Biochemist: The target is a thiol peroxidase from Flavobacteriaceae: MATVVLKSIPVHTFGELPEVGTKAPNFQLVANDLTERTLKSYLGQNVILNVLHSVDTSTCSKSILELNEYAKTIGNVKILCISKDLPFAMRKFMTGKELNYIETLSDYRYSSFGKNYQIEFVDGPLKNLLSRCLIVLGKDGTIQYAEQVYENSDEPDYDSAFKALKQINE

The starting nanobody, numbered sequentially along its chain, is: QVQLVESGGGLVQAGGSLRLSCAASRSISDFISMGWYRQAPGKQRELVADILRRGKTTYADSVKGRFTIARDNAKNTAYLQMNSLKPEDTAVYYCNAFGGFDGKGELWGQGTQVTVSS

Computed backbone of the complex, before any changes:
Amino acid sequence: MATVVLKSIPVHTFGELPEVGTKAPNFQLVANDLTERTLKSYLGQNVILNVLHSVDTSTCSKSILELNEYAKTIGNVKILCISKDLPFAMRKFMTGKELNYIETLSDYRYSSFGKNYQIEFVDGPLKNLLSRCLIVLGKDGTIQYAEQVYENSDEPDYDSAFKALKQINE
Amino acid sequence: QVQLVESGGGLVQAGGSLRLSCAASRSISDFISMGWYRQAPGKQRELVADILRRGKTTYADSVKGRFTIARDNAKNTAYLQMNSLKPEDTAVYYCNAFGGFDGKGELWGQGTQVTVSS
Repeated sequence: MATVVLKSIPVHTFGELPEVGTKAPNFQLVANDLTERTLKSYLGQNVILNVLHSVDTSTCSKSILELNEYAKTIGNVKILCISKDLPFAMRKFMTGKELNYIETLSDYRYSSFGKNYQIEFVDGPLKNLLSRCLIVLGKDGTIQYAEQVYENSDEPDYDSAFKALKQINE
Repeated sequence: QVQLVESGGGLVQAGGSLRLSCAASRSISDFISMGWYRQAPGKQRELVADILRRGKTTYADSVKGRFTIARDNAKNTAYLQMNSLKPEDTAVYYCNAFGGFDGKGELWGQGTQVTVSS
């Protein structure tokens, strides 16, 4: 069980993120076209998992735009934005935006991501939503960086995540 | 077009100090990181230190406690303060910038020689 903070109020997730150096847990997520994606769908490329409460919050939507610019500058990375939003809301968010490095994936159908990564909230006003996390996976699905955002209003450390990505490619 | 120019290398006796500078032709606040690598004759290039644009630093174990990396965004310059130098620190030191614009993920300077005499 991990503790994070919503405006000084402690809230808890089911467990803790998997450890760096281990294989990423599988997931079964729903893309904007209602087809499914698993971890296997992304093996062979470097991936950043950008875990969000929702694409509709101002903090999360800003993070998606910023990550797309990072990925555009760096190259050779796919950003998976994962939340409990329905695919319809995610598709609407993506419409009219040039977010070529972003794919939105929903955990609504199976909750497999929240359960397997253990970062679903078990209490507080965001109960059953996902804790904000930033995770870097190598091409074989090994976790190279893992951050659970402690203060909910803070941004993840994008620079450290992209430095970890650089180190994979060295 | 961004260029990195190192300076401050030279010959110094063991126990001495040098300060390396890396001047960028564009704002260094745009890079995710700036850092220093070194390469001794017959060896592979290795990370010495780097600093993320928000100030987080990383050091090789061999230099920890002796070297300090800093950045000055107003001067578009990264610095490596090298204290308590040892003959083993003799190498060409290269400035590196990561995450820059202009379609390149990584930029390298031309290198500056540091020689530590016993």

Structural biologist: Every structure and every effect on binding here is computed rather than measured.

Biochemist: Would Gly100→Asp, in CDR3, hurt the binder's grip on the target?

Structural biologist: Yes, it is predicted to weaken binding greatly. Gly100 only grazes the target's Thr73, and with aspartate the binder cannot be placed reliably. A negative charge may be unwelcome near the target's Glu69. The starting design remains our reference.

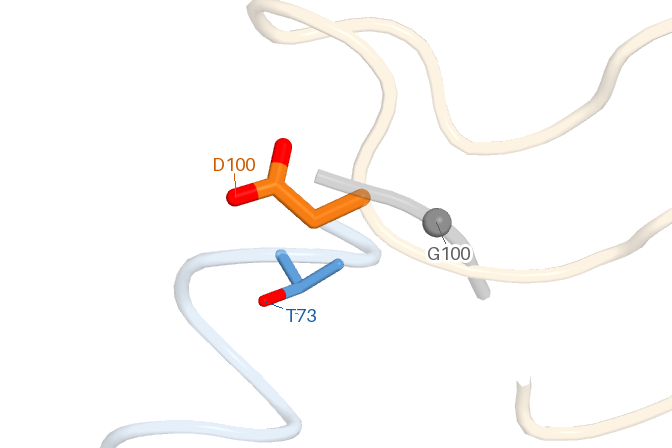
Gly100→Asp laid onto the earlier pose beside target Thr73, with the old residue gray, the new orange and the target's residues blue. Throughout, dashed lines are the polar contacts of just the one model drawn; some don't hold up in repeat predictions, and the text doesn't count them.

Biochemist: Could Gly100→His give the binder a tighter hold?

Structural biologist: Yes, a tighter hold is predicted. Histidine rests against Tyr70 and Thr73 on a target helix and hydrogen-bonds to Thr73. Its ring probably covers surface that glycine leaves bare, without bringing a negative charge. This mutant becomes the reference.

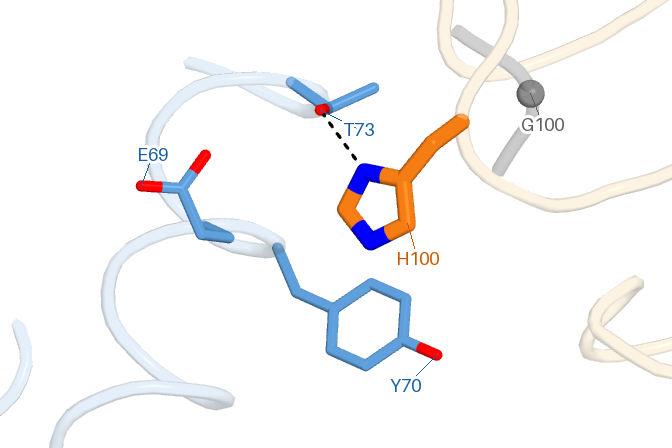
Gly100→His with target Glu69, Tyr70 and Thr73.

Biochemist: Would ordering Ile32→Leu, in CDR1, give me a better binder than I have now?

Structural biologist: No, the prediction is a far worse binder. Ile32 lies against the target's Tyr70 and Asp159, bridging two helices, while the leucine mutant has no dependable binding arrangement. The side chains are equal in size but branch at different carbons, which suggests that shape matters here as well as hydrophobicity. Ile32 stays.

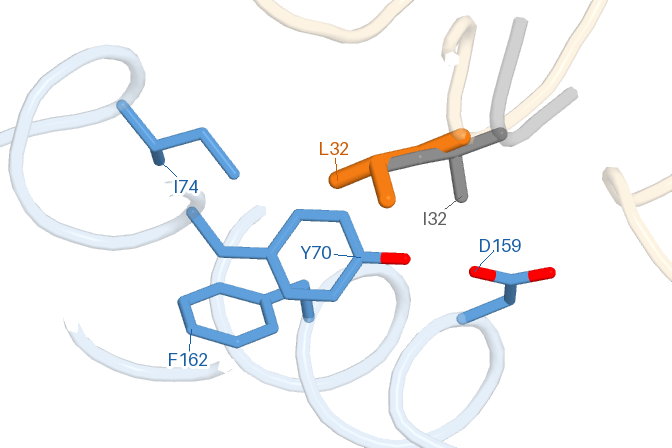
Ile32→Leu among target Tyr70, Ile74, Asp159 and Phe162.

Biochemist: Assume Asp30→Ser is introduced, also in CDR1. Is binding predicted to drop?

Structural biologist: No, it's predicted to stay about level. Neither residue makes lasting contact with the target, so removing this charge apparently matters little. The reference keeps Asp30.

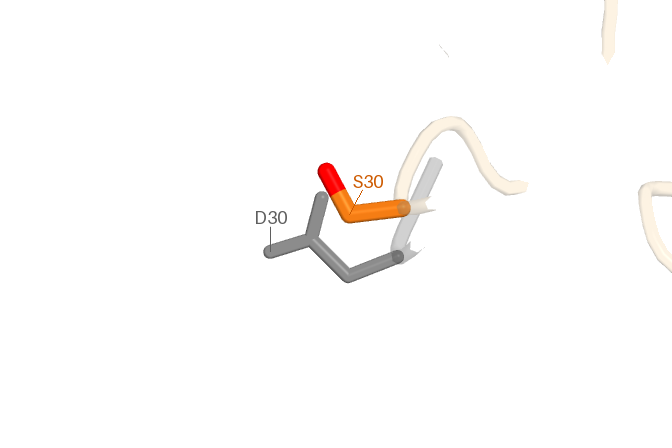
Asp30→Ser, with no target residue near enough to draw.

Biochemist: How does His100→Phe/Glu106→Asn, in CDR3, affect the thermodynamic favourability of binding?

Structural biologist: It is predicted to go down. Phenylalanine still leans on the target's Tyr70 and Thr73 but lacks histidine's hydrogen bond. Meanwhile, Glu106's packing and salt bridge with the target's Lys166 give way to a hydrogen bond from neutral asparagine. That also removes a negative charge near the target's Glu170, but any relief seems insufficient. Either substitution could be responsible, and neither is kept.

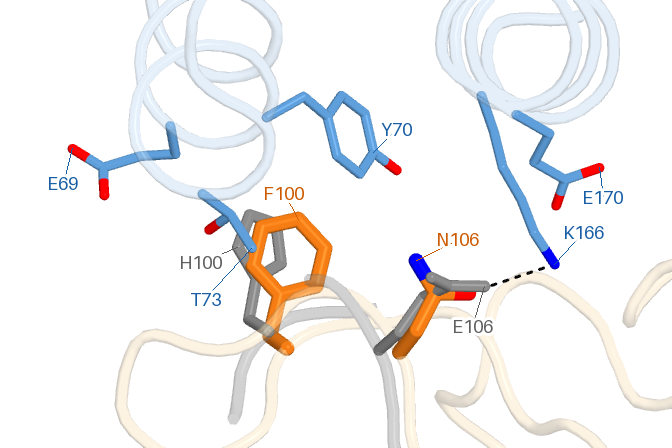
His100→Phe/Glu106→Asn with target Glu69, Tyr70, Thr73, Lys166 and Glu170.

Biochemist: Would the Gly99→Ser mutant loosen the binder's grip?

Structural biologist: Yes, weaker binding is expected. This CDR3 glycine brushes the target's Thr73, and serine finds no consistent partner. The contacts explain little, though glycine may allow a loop shape that serine disfavours. Gly99 stays.

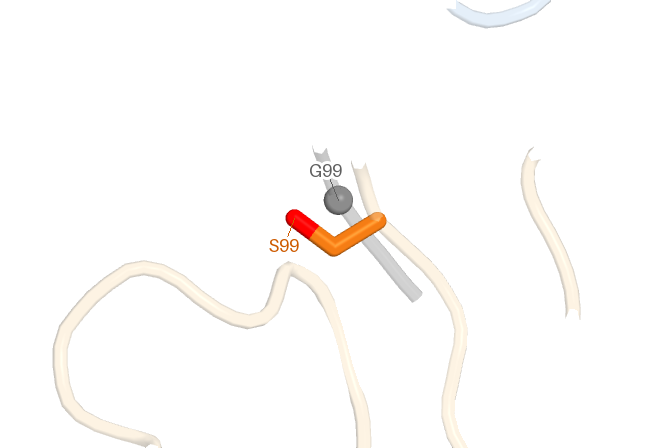
Gly99→Ser, with no target residue within drawing distance.

Biochemist: Could His100→Pro tighten the hold on the target?

Structural biologist: No, the modelled hold stays similar. Proline still sits against the target's Thr73 but gives up the hydrogen bond and the contact with Tyr70, so those are apparently replaceable. Its ring restricts the backbone, which might compensate by steadying the loop. The reference retains histidine.

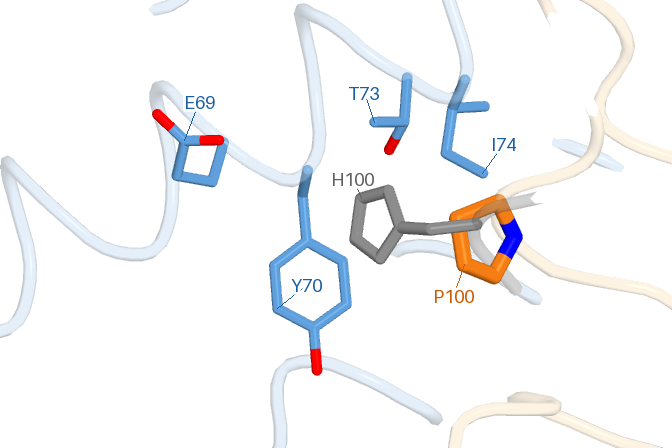
His100→Pro with target Glu69, Tyr70, Thr73 and Ile74.

Biochemist: If I order Arg53→Lys, in CDR2, do I get a better binder?

Structural biologist: No, a much worse one is predicted. Arg53 lies against the target's Asp159, forms a salt bridge with it and hydrogen-bonds to Tyr70. With lysine, no trustworthy complex emerges. Lysine keeps the charge, but arginine's broad, flat guanidinium group is probably better at engaging both partners together. Arg53 stays.

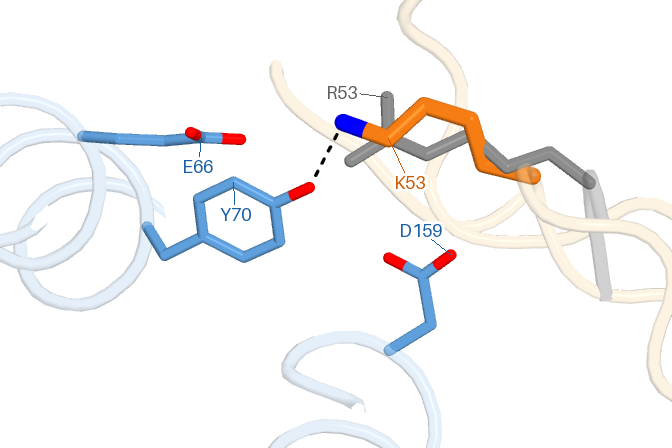
Arg53→Lys with target Glu66, Tyr70 and Asp159.

Biochemist: Suppose Asp50→Glu/Phe98→Asn is introduced. Is binding predicted to fall?

Structural biologist: Yes, it's predicted to fall sharply. In the reference, Asp50 of CDR2 forms a salt bridge with the target's Lys163, and Phe98 of CDR3 nestles against the target's Ile74, Phe162 and Lys166. The mutant's placement is too uncertain to read contacts from. A small polar amide may suit that largely hydrophobic patch poorly, and a longer acid may misalign the salt bridge, but the effects cannot be separated. Both substitutions are dropped.

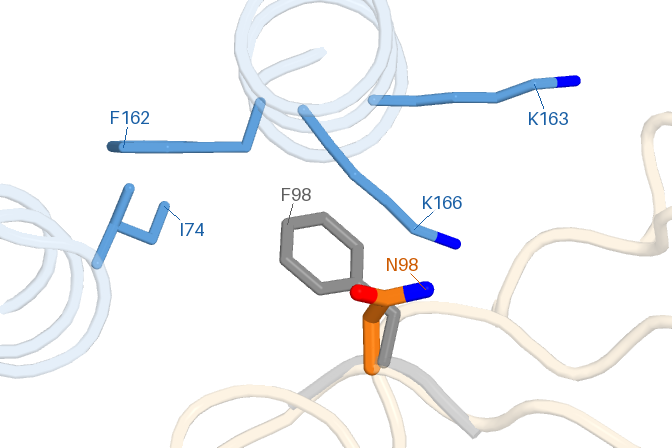
Phe98→Asn laid onto the earlier pose, with target Ile74, Phe162, Lys163 and Lys166.

Biochemist: What does Gly105→Arg, in CDR3, do to the favourability of binding?

Structural biologist: The computed favourability goes down steeply. Gly105 just skims the target's Thr73, and the arginine mutant has no convincing fit to the target. A long, charged side chain may crowd this spot or disturb the loop. The reference is unchanged.

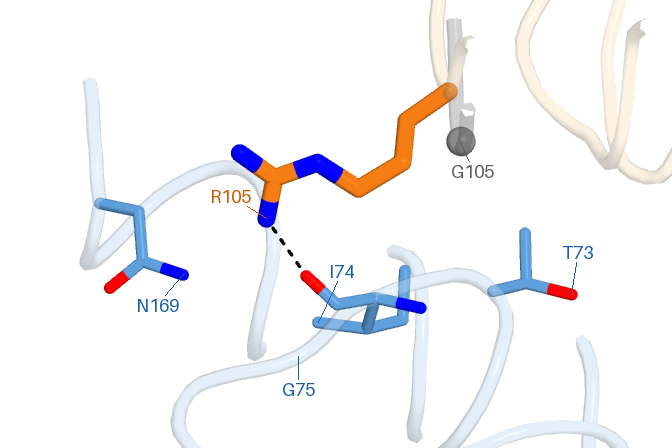
Gly105→Arg with target Thr73, Ile74, Gly75 and Asn169.

Biochemist: Would Arg54→Lys/Gly105→Pro hurt the binder's grip?

Structural biologist: No, it is predicted to improve it. In CDR2, Arg54 has only a glancing contact with the target's Asp159, and lysine makes no persistent contact. Pro105 settles against the target's Thr73 and Ile74, where glycine hardly reaches. A compact, nonpolar ring plausibly suits that surface better than a long arginine does. The contacts point toward proline, but without either substitution alone the gain belongs to the pair. Both enter the reference, alongside His100.

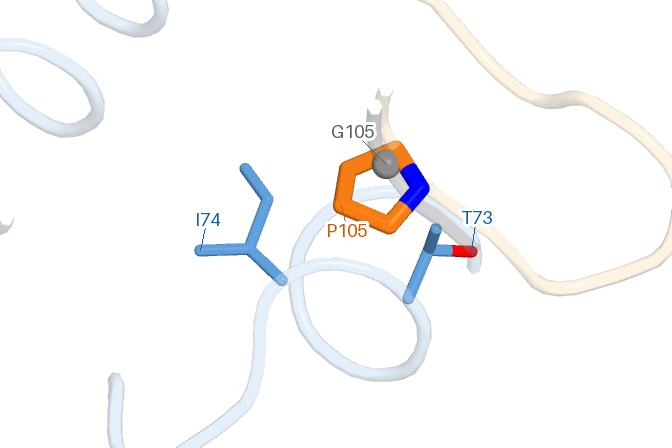
Gly105→Pro with target Thr73 and Ile74.

Biochemist: Could His100→Arg give a tighter hold?

Structural biologist: Yes, the predicted hold is tighter. Arginine loses histidine's hydrogen bond to the target's Thr73, but still lies along Tyr70 and Thr73 and now reaches Glu69. Its length probably lets it cover more of the helix. Positive charge near Glu69 may also help, consistent with aspartate's poor showing, although no salt bridge is modelled. Arg100 joins the reference.

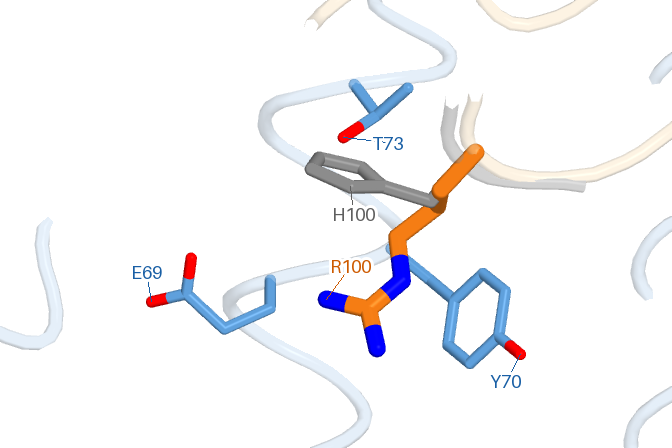
His100→Arg with target Glu69, Tyr70 and Thr73.

Biochemist: With this reference, would ordering Arg53→Lys give me a better binder?

Structural biologist: No, it is again predicted to be far worse. This time the contacts can be read: lysine keeps the salt bridge to the target's Asp159 and rests against it, but the hydrogen bond to Tyr70 disappears. The binder's Pro105 also loses its packing against the target's Thr73. I infer that charge alone is insufficient, and that arginine helps seat the binder across both helices. Arg53 stays.

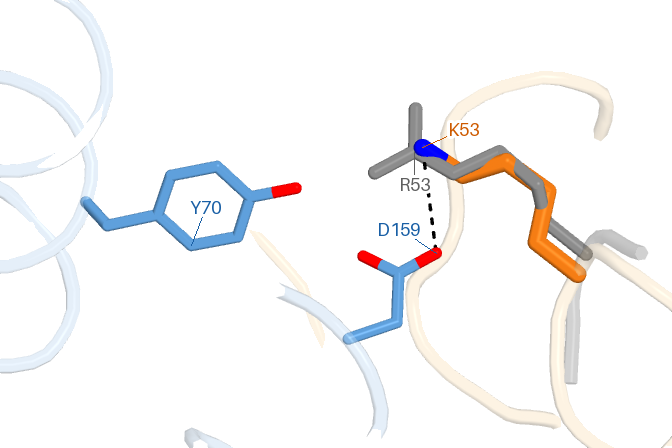
Arg53→Lys with target Tyr70 and Asp159.

Biochemist: Assume Asn96→Tyr is introduced at the base of CDR3. Is binding predicted to drop?

Structural biologist: Yes, a drop is predicted. Asn96 hydrogen-bonds to the target's Lys166, whereas tyrosine scarcely meets it. The binder's framework residue Tyr37 also stops packing against the target's Glu170. The short amide seems well placed to accept a hydrogen bond from lysine, while a bulky ring may displace its neighbours. The reference keeps Asn96.

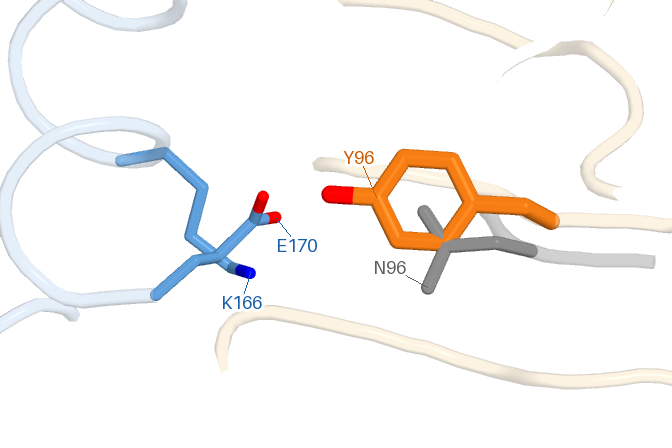
Asn96→Tyr with target Lys166 and Glu170.

Biochemist: How is the thermodynamic favourability of binding affected by Ser33→Thr, in CDR1?

Structural biologist: It goes down in the prediction. Ser33 lightly touches the target's Lys166. Threonine gains packing against the target's Lys163, but the binder's Glu106 loses its packing against Lys166. The extra methyl group may nudge the arrangement around these lysines, so that the new contact costs more than it brings. Ser33 stays.

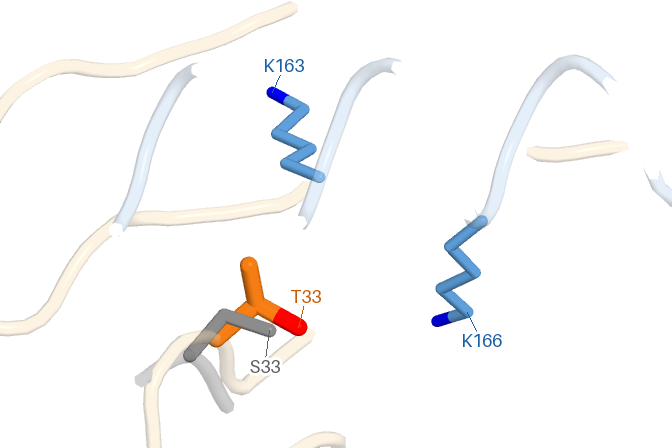
Ser33→Thr with target Lys163 and Lys166.

Biochemist: Would the Arg100→Ser mutant hurt the grip on the target?

Structural biologist: Yes, it is expected to weaken binding severely. Serine still meets the target's Thr73 but falls short of Glu69 and Tyr70, and the binder's Pro105 no longer packs against Thr73. Lost reach may be only part of the reason, since proline at position 100 also contacts just Thr73 yet matches histidine in the earlier reference. Serine perhaps offers neither a large side chain's coverage nor proline's rigidity. Arg100 stays.

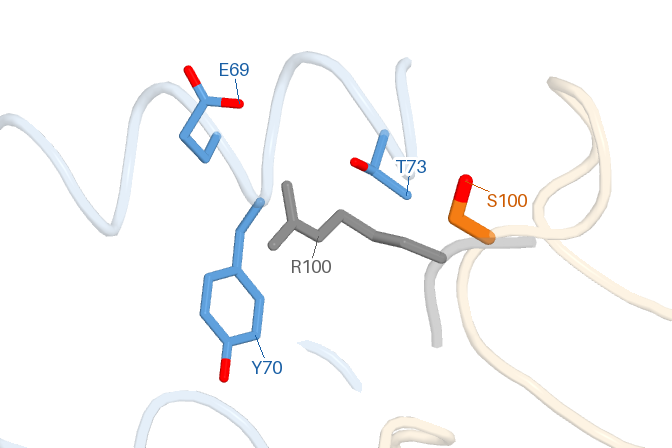
Arg100→Ser with target Glu69, Tyr70 and Thr73.

Biochemist: Which design comes out best overall?

Structural biologist: The one carrying Arg54→Lys/Gly100→Arg/Gly105→Pro. It is predicted to bind far better than the starting nanobody, and its interface is modelled with confidence. Its sequence is: QVQLVESGGGLVQAGGSLRLSCAASRSISDFISMGWYRQAPGKQRELVADILRKGKTTYADSVKGRFTIARDNAKNTAYLQMNSLKPEDTAVYYCNAFGRFDGKPELWGQGTQVTVSS

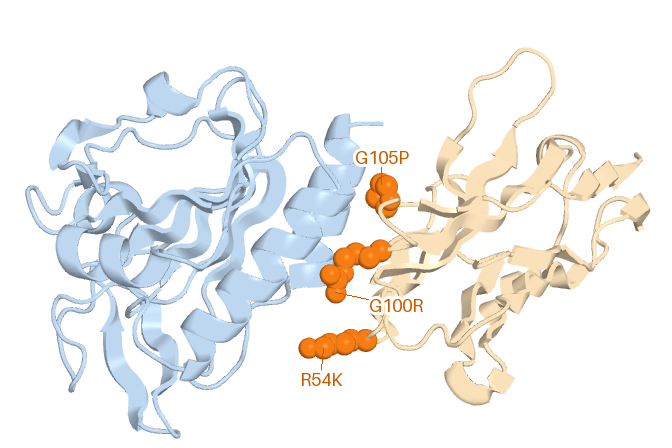
The whole final complex, with the target pale blue, the binder pale orange and the side chains that differ from the start as orange spheres.

Biochemist: So what does this target want from a binder?

Structural biologist: The predictions favour a binder that spans two target helices, one bearing Glu69, Tyr70, Thr73 and Ile74, the other presenting residues from Asp159 to Lys166. The binder bridges them with a beta-branched isoleucine at 32, an arginine at 53 and an aromatic ring at 98, although Phe98's importance rests on its contacts and a double mutant.

Along the first helix, they favour a long, positively charged arginine at binder position 100, with histidine a smaller gain over glycine and proline about equal to histidine. A compact proline at 105 also appears to suit it, bearing in mind that it comes paired with Lys54.

Along the second, they favour acidic and polar partners for the target's lysines. The binder's Asp50 and Thr58 meet Lys163, and its Tyr37, Asn96 and Glu106 meet Lys166, while its Leu52 adds nonpolar packing nearby.

They argue against aspartate or serine at binder position 100, arginine at 105, tyrosine at 96, and even the modest extra bulk of threonine at 33 or serine at 99. Substitutions that look conservative deserve particular care at the bridging positions, where Ile32→Leu and Arg53→Lys both bring large predicted losses in binding.